# Design review: a minibinder for a Bartonella DUF1045 protein

Target, a DUF1045 domain-containing protein from an unclassified Bartonella: MRAAIYFTPDKNHPITTKATSWLGRDAFNSANTISSPNNKDLTLIKSPARYGFHATIKAPFELDVSYGIDDVAKALMDFCAINKSFKLPNIKIGKLGSFFALVPEFCPDELSNLEARTVKQFEIYRAPLSDEDIKRRNPQSLSDRQKDNLTAYGYPYIFEDFRFHMTLTGPVEHQIQDEVEEQLNTYFYEFLGKDLDFDGLALFIEREHKGSFYCHSYFKLAKT

Starting binder, 63 residues in three helices: MDEAEREYLIDQLRELAEELADLMADGGFEEAEDVWERMKELAREYFGDDDEAVWEFLRAFMQ

Predicted structure:
């Protein structure tokens, strides 16, 4: 079983409803498959659907044997109670190589600071990576900073290398990327060019190896 | 392609698809692009320039 700390909007937020329908999966409610409006184009969307609509704040990790998931949930509740909410500025559709995500226009300092505090505060709950897991991350291709991050925190894309995004697609073939981008802009148009409240953190769990992630618990941040 | 070659290809693609999903979620965007290109290269070794066959085959491994 792995745990992760994600940002996701509240389960009843209109953007969560739209994104859940787009991905065809609801991480808050494991019971039902949801029909996506773009089913014929969705084969590569199943990969991001496995995680649910989310942004990674602390990447999935195995729990240290000293702790259970309820220990992490309590710690996250206490953590959220003393960390202030903020806004993600001017949400847009971003093309990240071959795939698309919702991204803010820029990463505010509050976001960078919260990510750093989250990664550091929850490190105690992480079991060490196996030698196989380290090898799979291909350390030879990483920068010195990314290698240090991998050694210290179990994955390389943190702190200065952190890139906030809420994944919406798998890889999209180059010839249709403009069409897919237009579809996404139309589908999410009511949220684009507007701020999105970063007002909570969620504990997600993967119960089975390479299974789906589910929202275990959701905690609101303190109001500004 | 014989059965052993097909099973080897499927095993390689399964591992690459898992790596790709993790990289996309974790923010390894350049690395994710490289993995996707490698998956396409592996499929082309067996299907050649039949882009539709390559696409249909790769679709089975995306989760």
């Amino acid at each position: 079983m792995r745990a992760a700390i994600y940002f996701t909007p509240d389960k009843n937020h209109p953007i969560t409803t739209k994104a859940t329908s787009w991905l065809g999966r609801d991480a808050f409610n494991s019971a039902n498959t949801i029909s996506s409006p773009n089913n014929k184009d969705l084969t590569l969307i199943k990969s991001p659907a496995r995680y649910g609509f989310h942004a990674t704040i602390k990447a999935p990790f195995e729990l240290d044997v000293s702790y259970g998931i309820d220990d992490v949930a309590k710690a996250l509740m206490d953590f959220c109670a003393i960390n202030k909410s903020f806004k993600l500025p001017n949400i847009k559709i971003g093309k990240l190589g071959s795939f698309f995500a919702l991204v803010p226009e820029f990463c505010p300092d509050e976001l960078s600071n919260l990510e750093a505090r989250t990664v550091k505060q929850f490190e105690i709950y992480r079991a060490p990576l196996s030698d196989e897991d380290i090898k799979r991350r291909n350390p030879q291709s990483l920068s010195d900073r990314q290698k240090d991050n991998l050694t210290a925190y179990g994955y390389p894309y943190i702190f200065e290398d952190f890139r906030f995004h809420m994944t919406l697609t798998g890889p999209v073939e180059h010839q249709i990327q403009d069409e897919v981008e237009e579809q996404l802009n139309t589908y999410f148009y009511e949220f684009l060019g507007k701020d999105l409240d970063f007002d909570g953190l969620a504990l997600f769990i993967e119960r089975e190896h390479k299974g789906s992630f589910y929202c275990h618990s959701y905690f609101k941040l303190a109001k500004t | 392609m014989d059965e052993a070659e097909r099973e080897y290809l499927i095993d390689q693609l399964r591992e690459l698809a898992e790596e790709l999903a993790d990289l996309m979620a974790d923010g390894g965007f350049e690395e994710a692009e490289d993995v996707w290109e490698r998956m396409k290269e592996l499929a082309r070794e067996y299907f050649g320039d039949d882009d539709e066959a390559v696409w249909e085959f790769l679709r089975a491994f995306m989760q």

The binder's first helix and the following turn lie against target Tyr51, Thr56, Phe99, His165 and Pro171, with target Arg137 and Arg163 offering charge partners. The second helix reaches target Ser98, and the third meets target Leu44. All structures and binding effects here are computed, and none is measured.

## Ala21→Ser, Asp26→His

These binder mutations are predicted to strengthen binding over the starting design. Ser21 hydrogen-bonds to target Ser47, which alanine only grazed. Asp26 paired with target Arg137; His26 instead nestles among target Tyr51, Thr56, Ala59, Pro60 and Tyr155 and hydrogen-bonds to Tyr6. Binder Asp22 takes over the salt bridge. A polar ring plausibly suits this tyrosine-lined pocket, though either mutation could contribute. The candidate becomes the current lead.

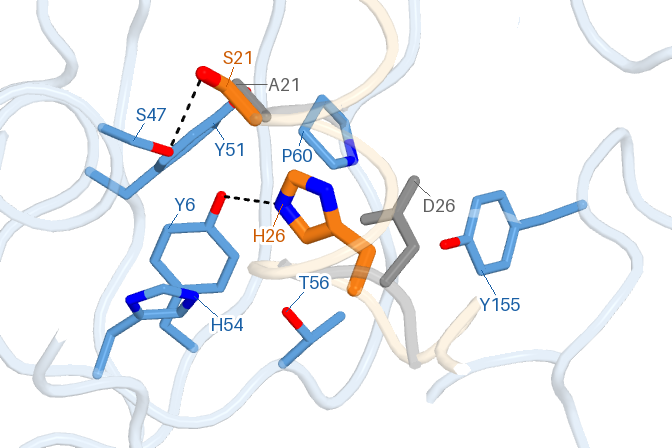
Asp26→His and Ala21→Ser near target Tyr6, Ser47 and Tyr155, with old side chains gray, new ones orange and target residues blue. Each close-up shows one of several predicted models, with close polar atoms joined by dashes; some don't hold up in repeat predictions, and the text doesn't count them.

## Leu20→Tyr, Glu30→Asn, Glu33→Arg

It seems from the prediction that this candidate binds far less strongly than the current lead. It cannot be placed reliably, so its contacts are unknown. The mutations remove the carboxylates that engaged target Arg163 and Ser98 and enlarge the residue against target Pro171, but blame cannot be apportioned.

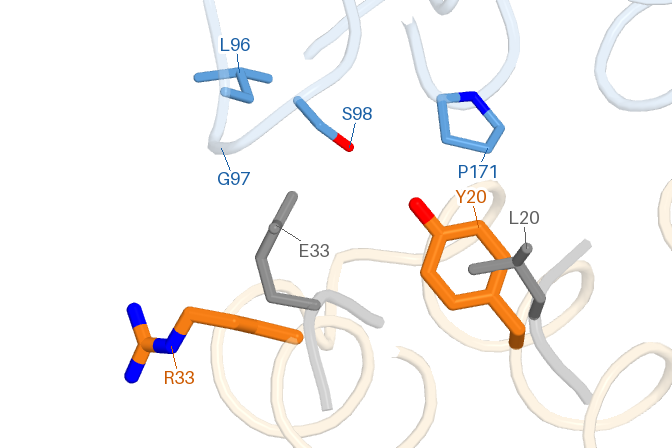
Leu20→Tyr and Glu33→Arg with target Gly97, Ser98 and Pro171.

## Glu18→Gln, Glu19→Asp, Glu33→Asp

The computed effect on binding is unfavorable. Gln18 gives up a salt bridge to target Arg50, while Asp19 gains one to target Arg136. The shorter Asp33 still hydrogen-bonds to target Ser98 but fits against it less closely. Binder His26 also loses packing with target Tyr6, so several small losses may outweigh the gains.

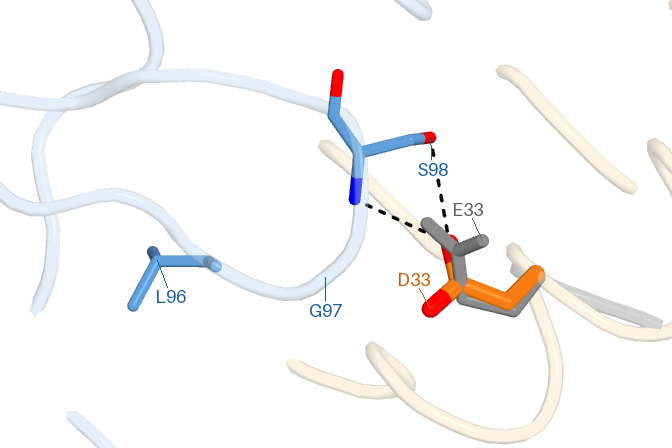
Glu33→Asp beside target Leu96, Gly97 and Ser98.

## Leu20→Ile, Ser21→Thr, Asp22→Asn

Taken together, these mutations may well leave the modelled binding far weaker than the current lead's. Ile20 still touches target Pro171, and Thr21 keeps the bond to target Ser47. Neutral Asn22 hydrogen-bonds to target Tyr51 but loses the Arg137 salt bridge. That lost charge is a suspect, though the contacts hardly explain so large a drop.

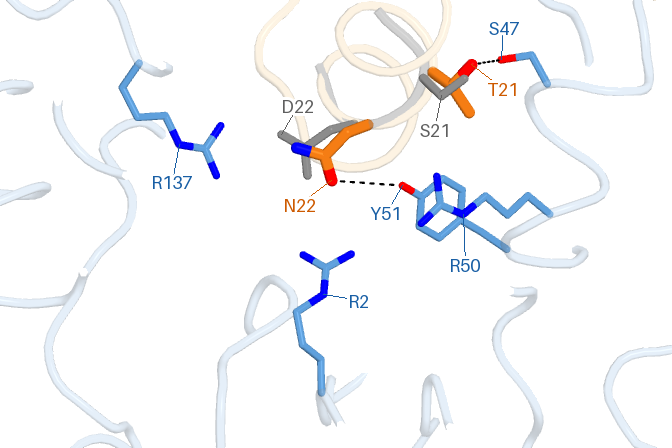
Asp22→Asn and Ser21→Thr near target Ser47, Tyr51 and Arg137.

## Met24→Glu, His26→Asn, Arg59→Asn

Given these mutations, the candidate is expected to fall far short of the current lead. Glu24 keeps methionine's contacts and adds a hydrogen bond to target Ser47. Asn26 still bonds to target Tyr6 but no longer lies against Tyr6 or Tyr51, suggesting that the ring's bulk matters. Asn59 lets go of target Asp41, and binder Glu30 loses its bridge to target Arg163.

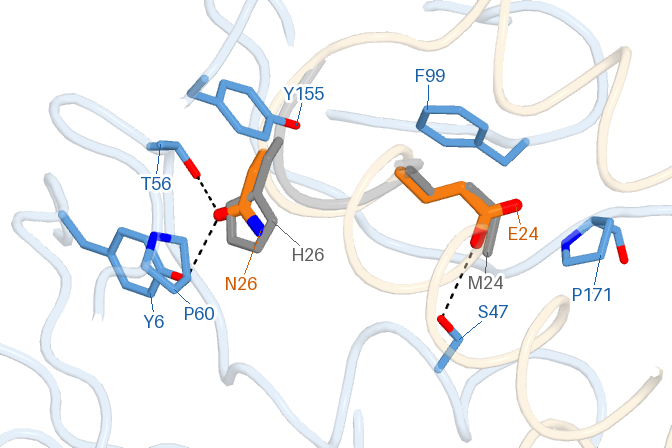
His26→Asn and Met24→Glu with target Tyr6, Ser47, Phe99 and Tyr155.

## His26→Ala, Trp36→His, Trp55→Ser

Against the current lead, this candidate likely loses heavily on predicted binding. Ala26 retains only target Tyr155 from histidine's pocket. His36 still meets target Pro171, while Ser55 trades packing against target Leu44 and Glu173 for a hydrogen bond to Glu173. All three side chains shrink, so lost buried surface is a reasonable explanation.

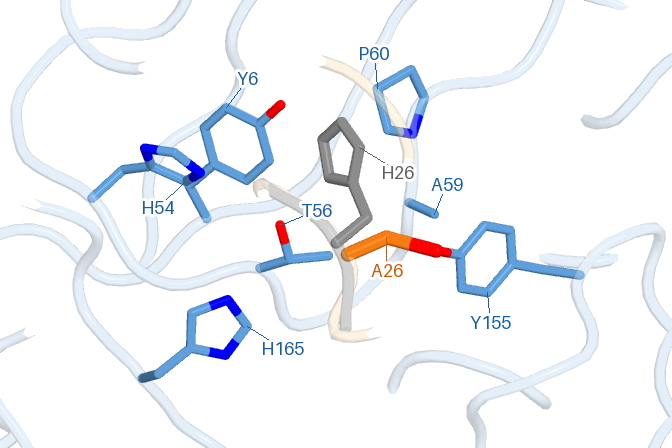
His26→Ala among target Tyr6, Thr56, Pro60 and Tyr155.

## Glu18→Leu, Glu30→Ser, Glu31→Gly

These mutations are predicted to weaken binding. Leu18 stays against target Lys210 but cannot pair with Arg50. Ser30 and Gly31 form no lasting contacts, giving up the salt bridge to target Arg163 and the hydrogen bond to Tyr157. Glycine may also loosen the helix.

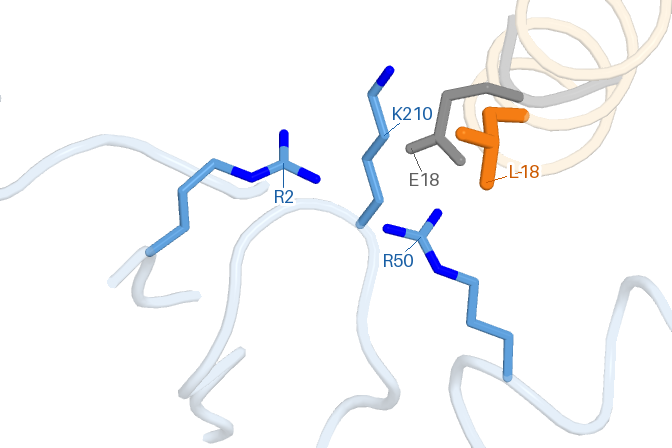
Glu18→Leu near target Arg2, Arg50 and Lys210.

## Tyr8→Ala, Glu31→Gln, Met62→Phe

This candidate appears in the model to bind more strongly than the current lead. Binder position 8 is away from the interface in both forms. Gln31 exchanges glutamate's bond to target Tyr157 for one to Ser141 and rests against the tyrosine. Phe62 meets target Pro171, a natural partner for an aromatic ring, where methionine met Leu44. Binder Arg59 gains a salt bridge to target Asp41. The credit cannot be divided, and all three mutations carry forward.

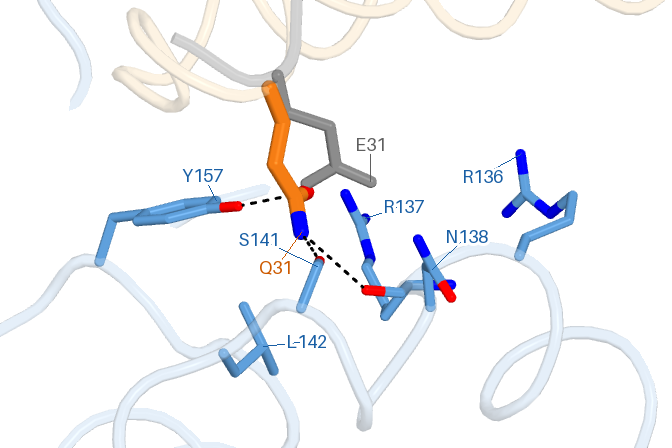
Glu31→Gln beside target Arg137, Ser141 and Tyr157.

## Ala25→Asp, Gln31→Lys, Arg59→Phe

The predicted effect is strongly unfavorable. Asp25 reaches target Thr167 but loses alanine's backbone bond to His54, and a charge may be costly in this close-fitting spot. Lys31 keeps target Ser141 but leaves Tyr157. Phe59 replaces polar bonds to target Asp41 and Thr43 with packing against Leu42 and Thr43.

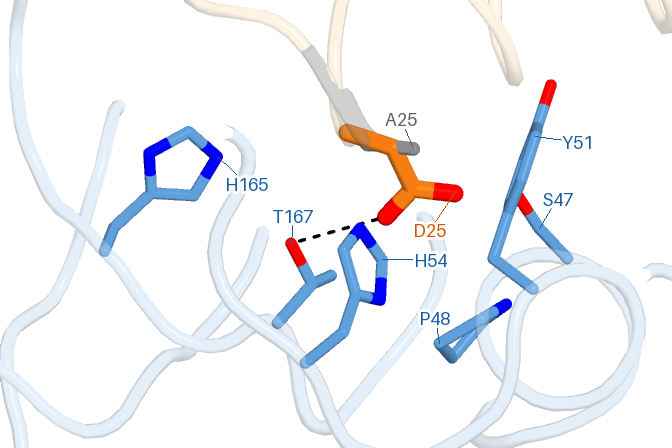
Ala25→Asp among target Tyr51, His54 and Thr167.

## Met24→Glu, Ala25→Asn, Arg59→Asn

As a set, these mutations may well make the modelled binding less tight than the current lead's. Glu24 bonds to target Ser47 but loses methionine's contact with Pro171. Asn25 keeps alanine's backbone bonds and adds hydrogen bonds to target Ser47 and Thr167. Asn59 holds target Thr43 but forfeits the Asp41 salt bridge, a possible source of the loss.

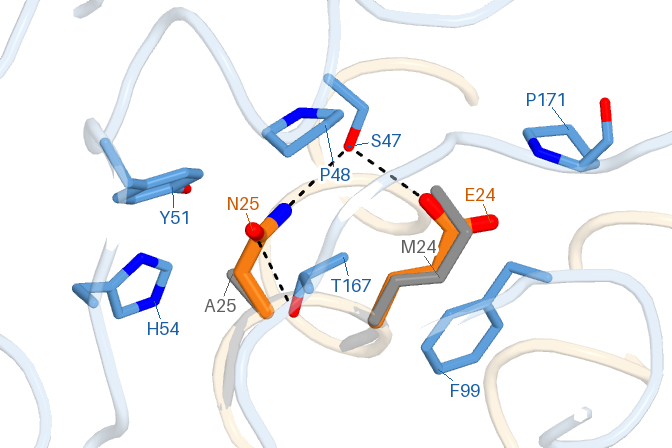
Met24→Glu and Ala25→Asn with target Ser47, His54, Phe99 and Thr167.

## Leu20→Tyr, Met24→Glu, Ala25→Asn

Given these mutations, the candidate is expected to surpass the current lead, and it takes its place. Tyr20 covers target Pro171, as leucine did. Glu24 and Asn25 again bond to target Ser47, and Asn25 to Thr167, while binder Gly27 regains a backbone bond to target Arg163. The previous candidate shares this pair, so the difference points to adding Tyr20, keeping Arg59, or both. Tyr20 and Glu24 each appeared in much poorer candidates, which shows how a combination can disguise a workable mutation.

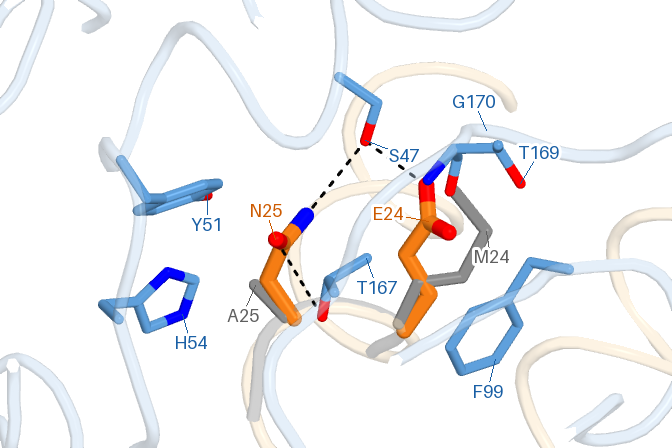
Met24→Glu and Ala25→Asn near target Ser47, Tyr51, Phe99 and Thr167.

## Ser21→Glu, Asp22→Glu, Phe62→Pro

Against the current lead, this candidate likely loses on computed binding. Glu21 trades the hydrogen bond to target Ser47 for a bridge to Arg50. Glu22 leaves target Arg137 for Arg2 and Arg50, coming near the like-charged Glu206. Pro62 abandons target Pro171 and may disturb the helix end. The new salt bridges apparently do not compensate.

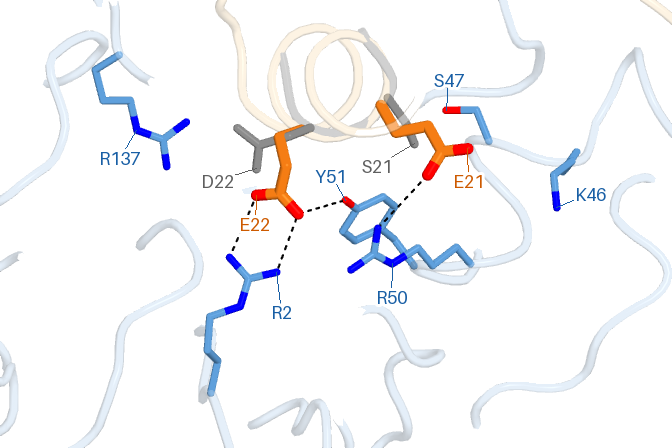
Asp22→Glu and Ser21→Glu near target Arg2, Ser47, Arg50 and Arg137.

## Gly28→Glu, Glu33→His

These mutations are predicted to weaken binding sharply. Glu28 rests against target Tyr157, which glycine only brushed. His33 keeps the bond to target Ser98's side chain but loses the one to its backbone. Binder Gly27 and Glu30 both release target Arg163, suggesting that the turn shifts, perhaps because it needs glycine's flexibility.

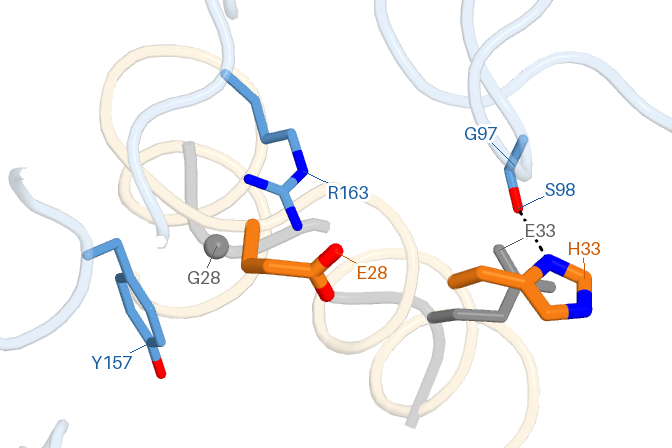
Glu33→His and Gly28→Glu with target Ser98, Tyr157 and Arg163.

## Phe29→Gln, Arg59→Leu

The model suggests that this candidate binds far less strongly than the current lead. Phe29 sat among target Leu96, Phe99, Arg163 and His165; Gln29 touches only Leu96, and the neighboring bonds to Arg163 disappear. Leu59 loses the polar links to target Asp41 and Thr43. Removing the aromatic anchor plausibly matters, though it is not tested alone.

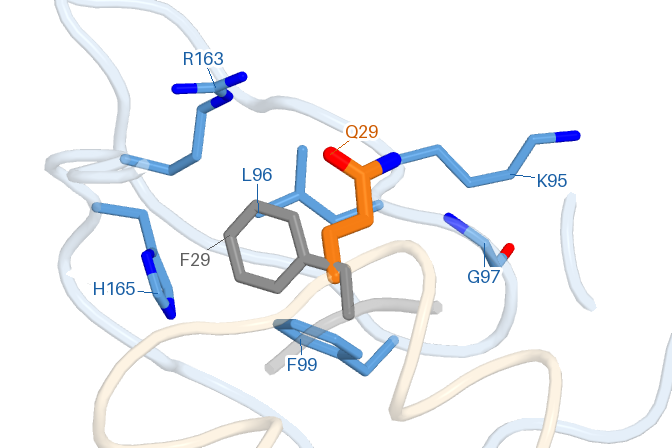
Phe29→Gln among target Leu96, Phe99, Arg163 and His165.

## Arg59→Thr, Phe62→Tyr

The expected effect on binding is unfavorable. Tyr62 keeps target Pro171 and adds contact with Thr43 and Lys46. Thr59 still touches target Thr43 but loses the hydrogen bond to it and the Asp41 salt bridge, which the extra packing seemingly cannot replace.

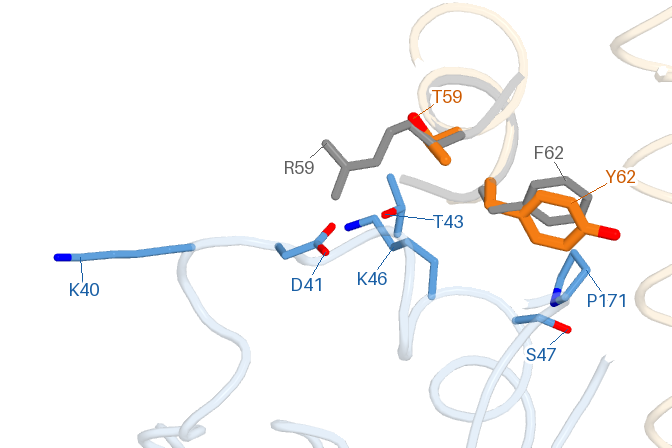
Phe62→Tyr and Arg59→Thr near target Asp41, Thr43, Lys46 and Pro171.

## The final design

The best design carries Tyr8→Ala, Leu20→Tyr, Ala21→Ser, Met24→Glu, Ala25→Asn, Asp26→His, Glu31→Gln and Met62→Phe. It is predicted to bind far better than the start, with a confidently modelled interface.

Final binder: MDEAEREALIDQLRELAEEYSDLENHGGFEQAEDVWERMKELAREYFGDDDEAVWEFLRAFFQ

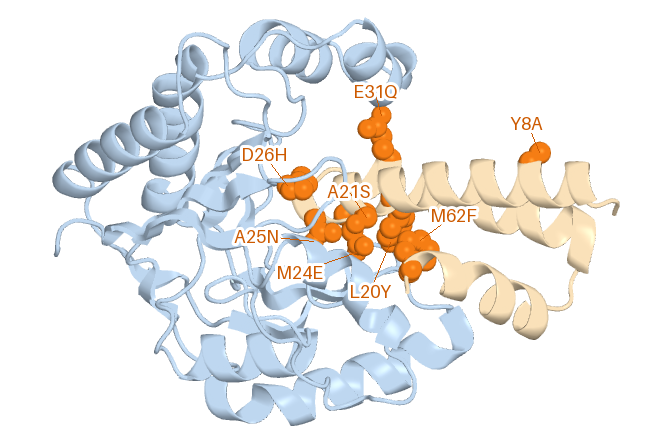
The final complex, with the target pale blue, the binder pale orange and side chains that differ from the start as orange spheres.

## What this target wants

Because the mutations come in groups, these preferences are inferences. The predictions favor rings at the core: binder His26 in the target's Tyr6, Tyr51 and Tyr155 pocket, Phe29 against target Leu96 and Phe99, and Tyr20, Trp36 and Phe62 around target Pro171.

They favor hydrogen-bonding side chains nearby: binder Ser21, Glu24 and Asn25 at target Ser47, Gln31 at target Ser141 and Tyr157, and Glu33 at target Ser98. Matched charges complete the interface, with binder Glu18, Asp22 and Glu30 facing target Lys210, Arg137 and Arg163, and binder Arg59 facing target Asp41.

The predictions disfavor shrinking His26 or Phe29, placing aspartate at binder position 25, replacing Gly28, and loosening the hold on target Arg163. Every candidate that replaces Arg59 also fares worse, so the predictions favor keeping that arginine.